# Mutating an antibody Fv against an archaeal ACT domain protein

The target was an ACT domain-containing protein from Euryarchaeota, possibly one domain of a longer chain. The site was a glutamate-rich face of beta strands, extending to the C-terminus and a neighbouring helix.

Target: MKKYSIVRLKENKIEFPEDVFEALELEKCEYILIETDPDEKEAVISPLAAKGSDLVEINLILKNIPGASAKVDLFLGENLINILYEEGEMIDDDKSTNVRLVDISKSKLTVEDIKKHLKDLDVIEEFEVLKI

Starting Fv: VH: DVQLQESGPSLVKPSQTLSLTCSVTGDSIRKLLMSWIRKFPGNRLEYMGYVRFTGSTAYNPSLKSRISITRDTSKNQYYLDLNSVTTEDTATYYCANLFRGYWGQGTLVTVSA VL: DIVLTQSPATLSVTPGNSVSLSCRASQSVDDSLHWYQQKSHESPRLLIKAASTLHSGIPSRFSGSGSGTDFTLSINSVETEDFGMYFCQQRYTVPLTFGGGTKLEIK

Backbone model:
Amino acid sequence: MKKYSIVRLKENKIEFPEDVFEALELEKCEYILIETDPDEKEAVISPLAAKGSDLVEINLILKNIPGASAKVDLFLGENLINILYEEGEMIDDDKSTNVRLVDISKSKLTVEDIKKHLKDLDVIEEFEVLKI
Amino acid sequence: DVQLQESGPSLVKPSQTLSLTCSVTGDSIRKLLMSWIRKFPGNRLEYMGYVRFTGSTAYNPSLKSRISITRDTSKNQYYLDLNSVTTEDTATYYCANLFRGYWGQGTLVTVSA
Amino acid sequence: DIVLTQSPATLSVTPGNSVSLSCRASQSVDDSLHWYQQKSHESPRLLIKAASTLHSGIPSRFSGSGSGTDFTLSINSVETEDFGMYFCQQRYTVPLTFGGGTKLEIK
């Protein structure tokens, strides 16, 4: 059942009403995701990651061939790297842009280890890795 | 070779929006992670934000939602808008790809009445 | 935010001598620490990536070391072209931050 709240906007800030804070279980959350659709003038807010998460952003240019994304995701999964959010866009017939927002807190790999492995994946044309 | 060139007004009045363009030659901006960085008087450097390969952005929270970074892939350009400027926003503004070490020449923007 | 503290603020050296510049982070940044040179009226130039990797086109007299919180940029046999500002930068976590810089000047 959907519920609603009315919150007075003060500058560019809102405070979560207590029932929203509880419903989304934000007490144990360190990060939230805000997905904005400017054309529809709406946003979705969801819990992203608990306290203790170790967030890394992986930016990719992938070859537009079957299984390219799957090879990346297999590497991540095999190393206990949890994908929290992803986005992608085709840029031409041959390539796509991709982002993976991941949690590496349970992985034995460092950011540098991740870079080394990504460098060996032939489906990746370019990548950059940034810890959040 | 990739080259980055900032352009825009050198003088902006308080409360207005500072708008800059970064023009890129030598490669497609679809392949570049681009950042805006500013250098204040006194040599302090501040990271402002970046544009991902997908075109989505991440901003330094210190800018309090005053910042907008956009791009036009057909013109191979990045844009910076900083609204509600004060004299504290006087700085030299750079566009840069920090990962590959490409920087524009920088453009000094003075905020003054 | 991760604070990067560079020391000394100014370092005077005679060309031909060697120097070391320090950057200390307020918390561990693993090896995600980078070094830049900025000469008067120029844009920053990337020297060292990931604490110790020499960037393409940078003379081998530059080297970097360290991990965690303590990092060093070394210049073996300083040349007259090396004078200017040196900045460290961390890319371990957002927001990315820079050190306050070290000015290398002729003695």

Binder residues are marked HC (heavy chain) or LC (light chain), and unmarked residues are the target's. Numbering is sequential along each chain. Every structure and outcome here was computed, and none was checked by experiment. Each design was built on, and compared with, the best so far, the working design.

## Design 1

Methionine went in place of HC Arg30, which lay against Ile91, and leucine in place of LC Val94, which lay against Ile132. Engineered into the starting Fv, the pair loosened predicted binding. The complex was too uncertain to read contacts from, and neither mutation could be singled out.

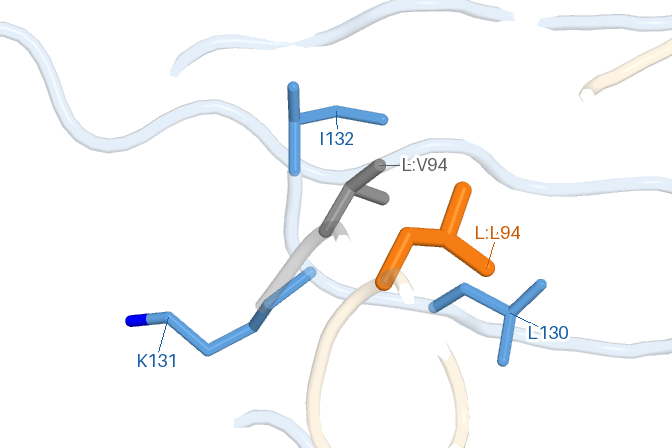
Leucine in place of LC Val94 near Leu130, Lys131 and Ile132, with the old side chain gray, the new orange and target residues blue. Here and below, any dashes link polar atoms that lie close in one sampled model; some don't hold up in repeat predictions, and the text doesn't count them.

## Design 2

Glutamate went in place of LC Asp30, which had no consistent contact. With it, the binder appeared to bind far more tightly in the model, and this became the working design. LC Glu30 hydrogen-bonded to the backbone of Val111 and Glu112, despite the latter's like charge. The pose shifted, bringing LC Asp31 and LC Ser32 onto Lys115. The extra methylene probably let the carboxylate reach the backbone.

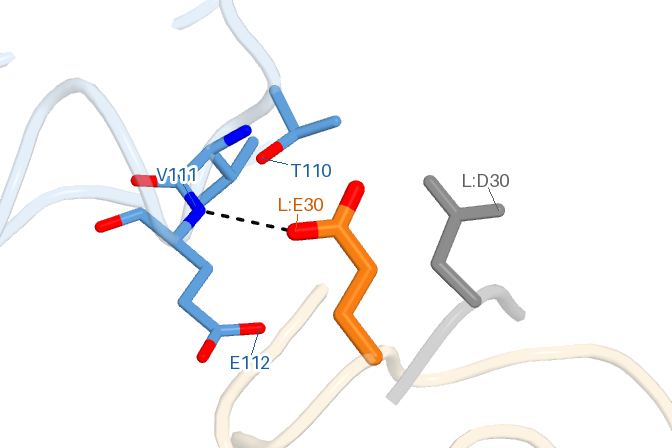
Glutamate in place of LC Asp30, with Thr110, Val111 and Glu112.

## Design 3

Serine went in place of HC Lys31, which grazed Ile91, and aspartate in place of LC Ser32, which hydrogen-bonded to Lys115. My reading of the prediction was that binding stayed about the same, so neither was kept. HC Ser31 made no lasting contact, while LC Asp32 formed a salt bridge with Lys115, perhaps just trading one polar interaction for another.

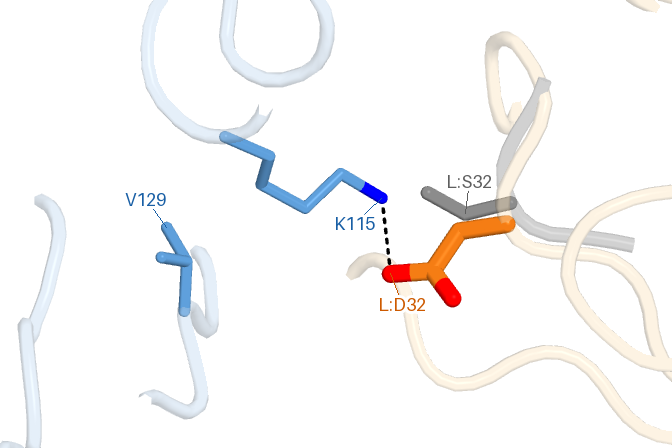
Aspartate in place of LC Ser32, with Lys115 and Val129.

## Design 4

Next came glycine in place of HC Phe53, which rested on Thr97. Binding rose, per the model, and the mutation joined the working design. HC Gly53 only brushed Glu89 and Thr97, but HC Thr54 now met Gly88, and salt bridges linked HC Arg71 to Glu89 and HC Lys31 to Glu125. Removing the ring may have let the loop settle against the strands.

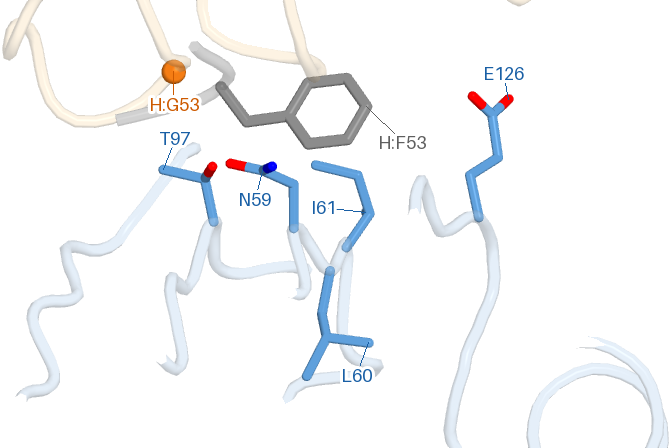
Glycine in place of HC Phe53, with Asn59, Leu60, Ile61, Thr97 and Glu126.

## Design 5

Histidine went in place of LC Asp31, which bridged to Lys115 but pressed against the like-charged Glu112. Engineered into the working design, it preserved predicted binding and was set aside. LC His31 hydrogen-bonded to Glu112, while the Lys115 bridge and LC Glu30's bond to Val111 disappeared. Relief of repulsion plausibly offset those losses.

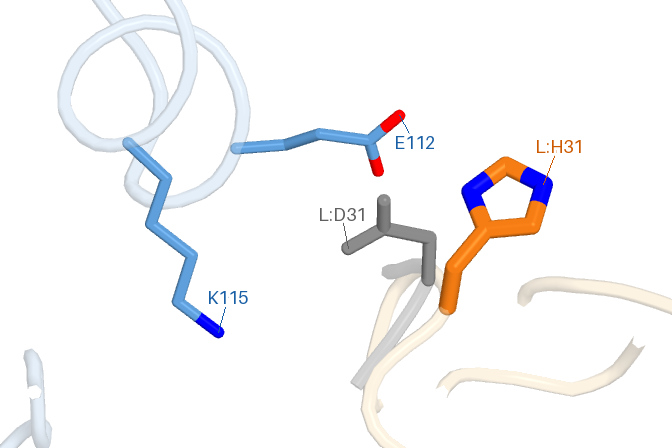
Histidine in place of LC Asp31, with Glu112 and Lys115.

## Design 6

Leucine alone went in place of LC Val94, which touched Leu130 and Ile132 and shared a backbone hydrogen bond with Lys131. The modelled binder appeared to bind just as tightly, and valine stayed. Leucine lost Ile132 but kept Leu130 and the backbone bond, which either side chain could apparently support.

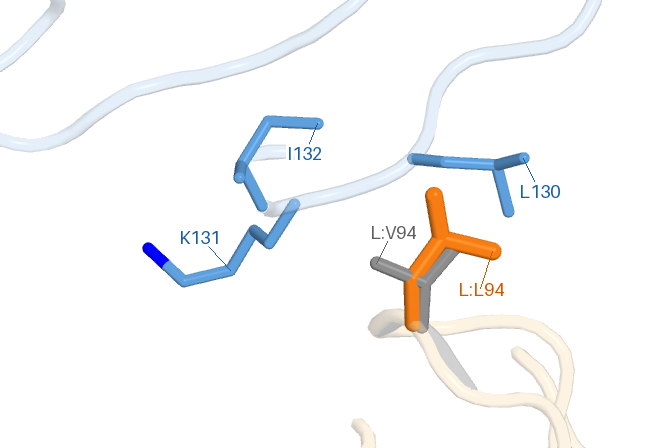
Leucine in place of LC Val94, with Leu130, Lys131 and Ile132.

## Design 7

Alanine went in place of HC Leu32, which nestled against Asn59, Leu60, Ile61, Glu126 and Phe127, and tryptophan in place of HC Tyr50, which hydrogen-bonded to Glu57 and touched Leu130. I read the prediction as greatly weakened binding, and both were dropped. HC Ala32 lost its hold on the target, and HC Trp50 kept only Leu130. Either the missing hydrophobic bulk or the missing hydroxyl could have been responsible.

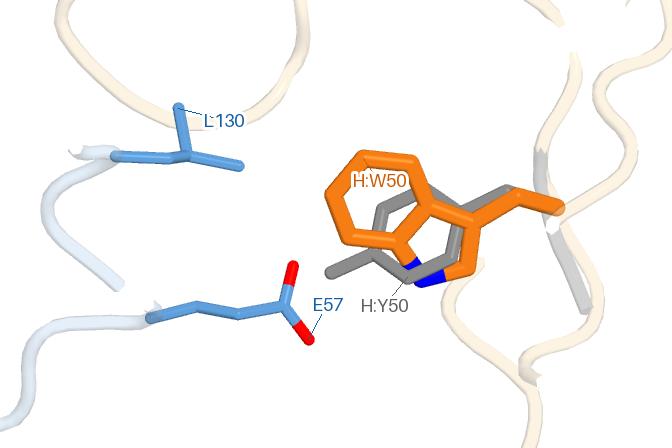
Tryptophan in place of HC Tyr50, with Glu57 and Leu130, the old binder superposed on the new pose.

## Design 8

Histidine again went in place of LC Asp31, between Glu112 and Lys115, now with tyrosine in place of LC Arg91, which skimmed Glu128, Val129 and Leu130. Computed binding rose, and both entered the working design. LC His31 bonded to Glu112 as before, and LC Tyr91 lightly touched Lys115, Val129 and Leu130. HC Phe99 gained Leu130, and HC Arg100 bridged to Glu128.

Since histidine alone had been neutral, tyrosine seemed to make the difference, by itself or in combination. Its own contacts were slight, so it may have helped by letting the neighbouring HC loop seat better.

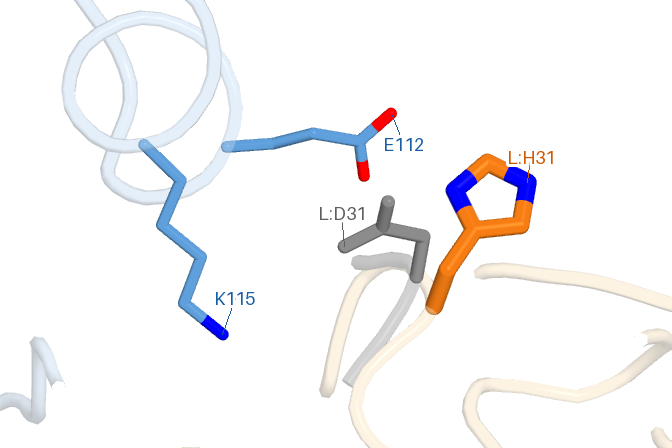
Histidine in place of LC Asp31, with Glu112 and Lys115.

## Design 9

Lysine went in place of HC Thr54 and arginine in place of HC Ser56. Both original residues hydrogen-bonded to Glu87, and the threonine also touched Thr97. The pair sharply loosened predicted binding and was discarded. HC Lys54 reached the Gly88 backbone and Glu89, and HC Arg56 bonded to Tyr85 and bridged to Glu87, but HC Arg52 lost its packing against Glu57. Despite complementary charges, the long side chains probably fitted less well than two short hydroxyls.

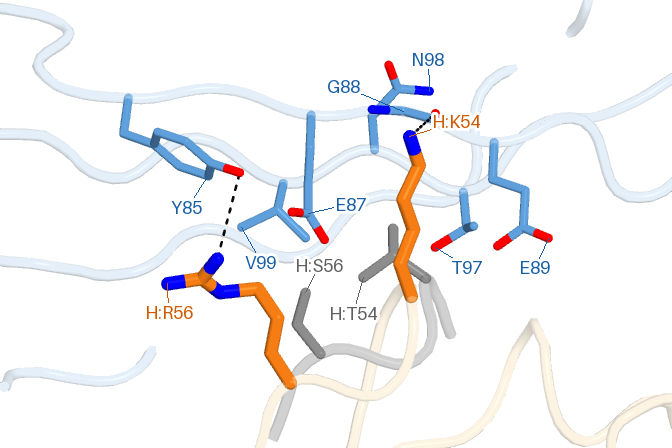
Lysine in place of HC Thr54 and arginine in place of HC Ser56, with Tyr85, Glu87, Gly88, Glu89 and Thr97.

## Design 10

Isoleucine went in place of HC Lys31, which lay on Ile61 and Ile91 near Lys95, and tryptophan in place of LC Glu30, which bonded to the Glu112 backbone. The binder appeared to bind less tightly in the model, so neither was retained. HC Ile31 found no stable partner, and LC Trp30 lay on Thr110 and Glu112 without the hydrogen bond. I suspected that lost bond, though the mutations were not separated.

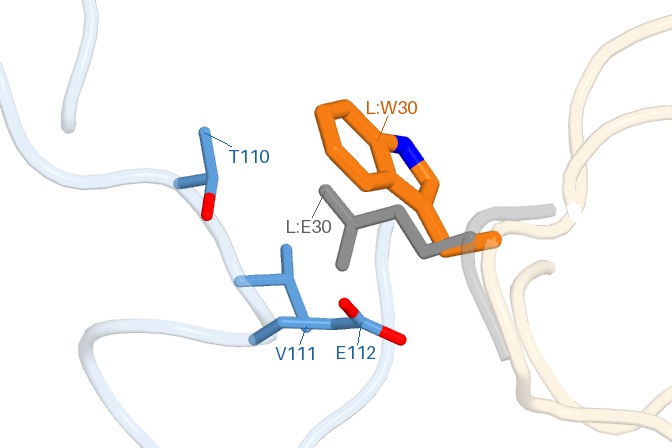
Tryptophan in place of LC Glu30, with Thr110, Val111 and Glu112.

## Design 11

Leucine in place of LC Val94, still against Leu130 and Ile132, was tried on the updated working design. My reading was that predicted binding was essentially unchanged, and valine remained. Once more, leucine gave up Ile132 while keeping Leu130 and the backbone bond to Lys131.

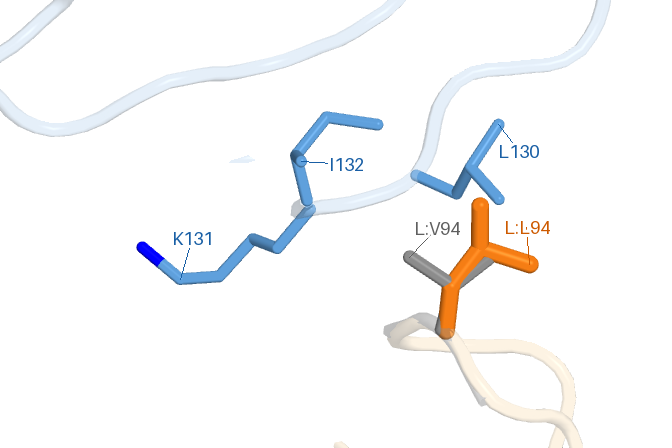
Leucine in place of LC Val94, with Leu130, Lys131 and Ile132.

## Design 12

Threonine went in place of HC Arg30, which bridged to Glu89 and lay on Ile91. Binding held steady, per the model, and arginine stayed. HC Thr30 just grazed Ile61, Ile91 and Thr97, while HC Thr54 regained Gly88. The bridge therefore looked dispensable, leaving the first design's result unexplained.

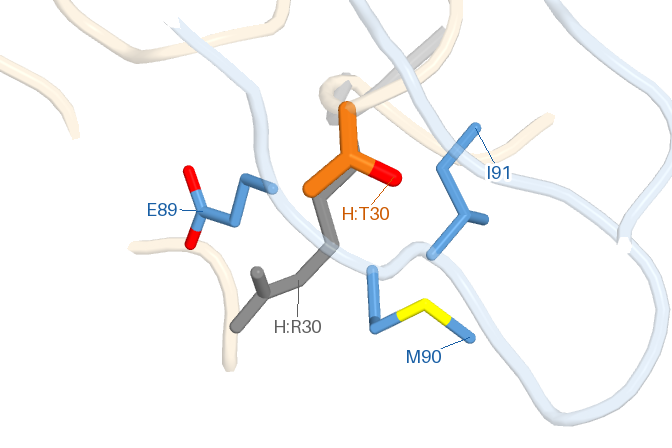
Threonine in place of HC Arg30, with Glu89, Met90 and Ile91.

## Design 13

Aspartate went in place of HC Thr54, which bonded to Glu87 and touched Thr97. The mutation loosened predicted binding and was dropped. HC Asp54 made only glancing contacts, and both the HC Ser56 bond to Glu87 and the HC Arg71 bridge to Glu89 vanished. Like lysine, it failed to replace threonine's bond to Glu87, and it probably added repulsion.

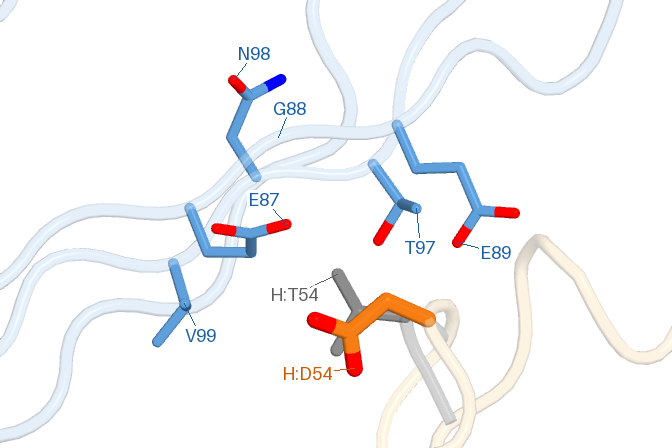
Aspartate in place of HC Thr54, with Glu87, Gly88, Glu89 and Thr97.

## Design 14

Alanine went in place of LC Ser32, which hydrogen-bonded to Lys115. The modelled binder appeared to bind just as tightly, and serine stayed. LC Ala32 merely brushed Lys115, suggesting that this bond contributed little.

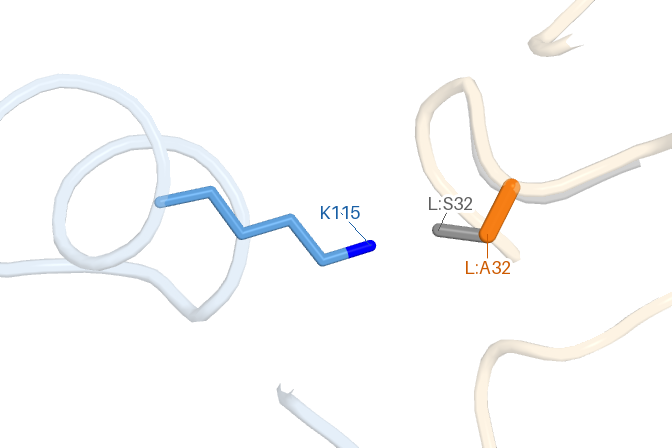
Alanine in place of LC Ser32, with Lys115.

## What the predictions favored

Design 8 was the best overall, carrying HC Gly53, LC Glu30, LC His31 and LC Tyr91. Its interface was confidently modelled, and its predicted binding far exceeded the start's.

Final Fv: VH: DVQLQESGPSLVKPSQTLSLTCSVTGDSIRKLLMSWIRKFPGNRLEYMGYVRGTGSTAYNPSLKSRISITRDTSKNQYYLDLNSVTTEDTATYYCANLFRGYWGQGTLVTVSA VL: DIVLTQSPATLSVTPGNSVSLSCRASQSVEHSLHWYQQKSHESPRLLIKAASTLHSGIPSRFSGSGSGTDFTLSINSVETEDFGMYFCQQYYTVPLTFGGGTKLEIK

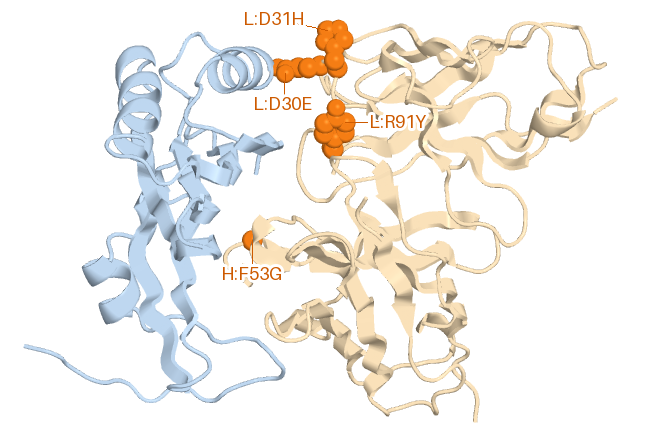
The final complex, target pale blue and binder pale orange, with side chains that differ from the start as orange spheres.

On the acidic strands, the predictions favored short hydroxyl side chains at HC 54 and 56 for Glu87, beside glycine at HC 53. HC Tyr50 and HC Arg52 held Glu57, and HC Arg100 paired with Glu126 and Glu128. At the helix, they favored glutamate at LC 30 to reach the backbone, with LC His31 accompanied by LC Tyr91. The C-terminal residues took backbone hydrogen bonds from LC 92 to 94 and hydrophobic packing from HC Phe99 and either valine or leucine at LC 94.

HC 30 tolerated threonine, and LC 32 alanine. The predictions disfavored aspartate at HC 54, long basic residues together at HC 54 and 56, and the pairs HC Ala32 with HC Trp50, HC Ile31 with LC Trp30, and HC Met30 with LC Leu94.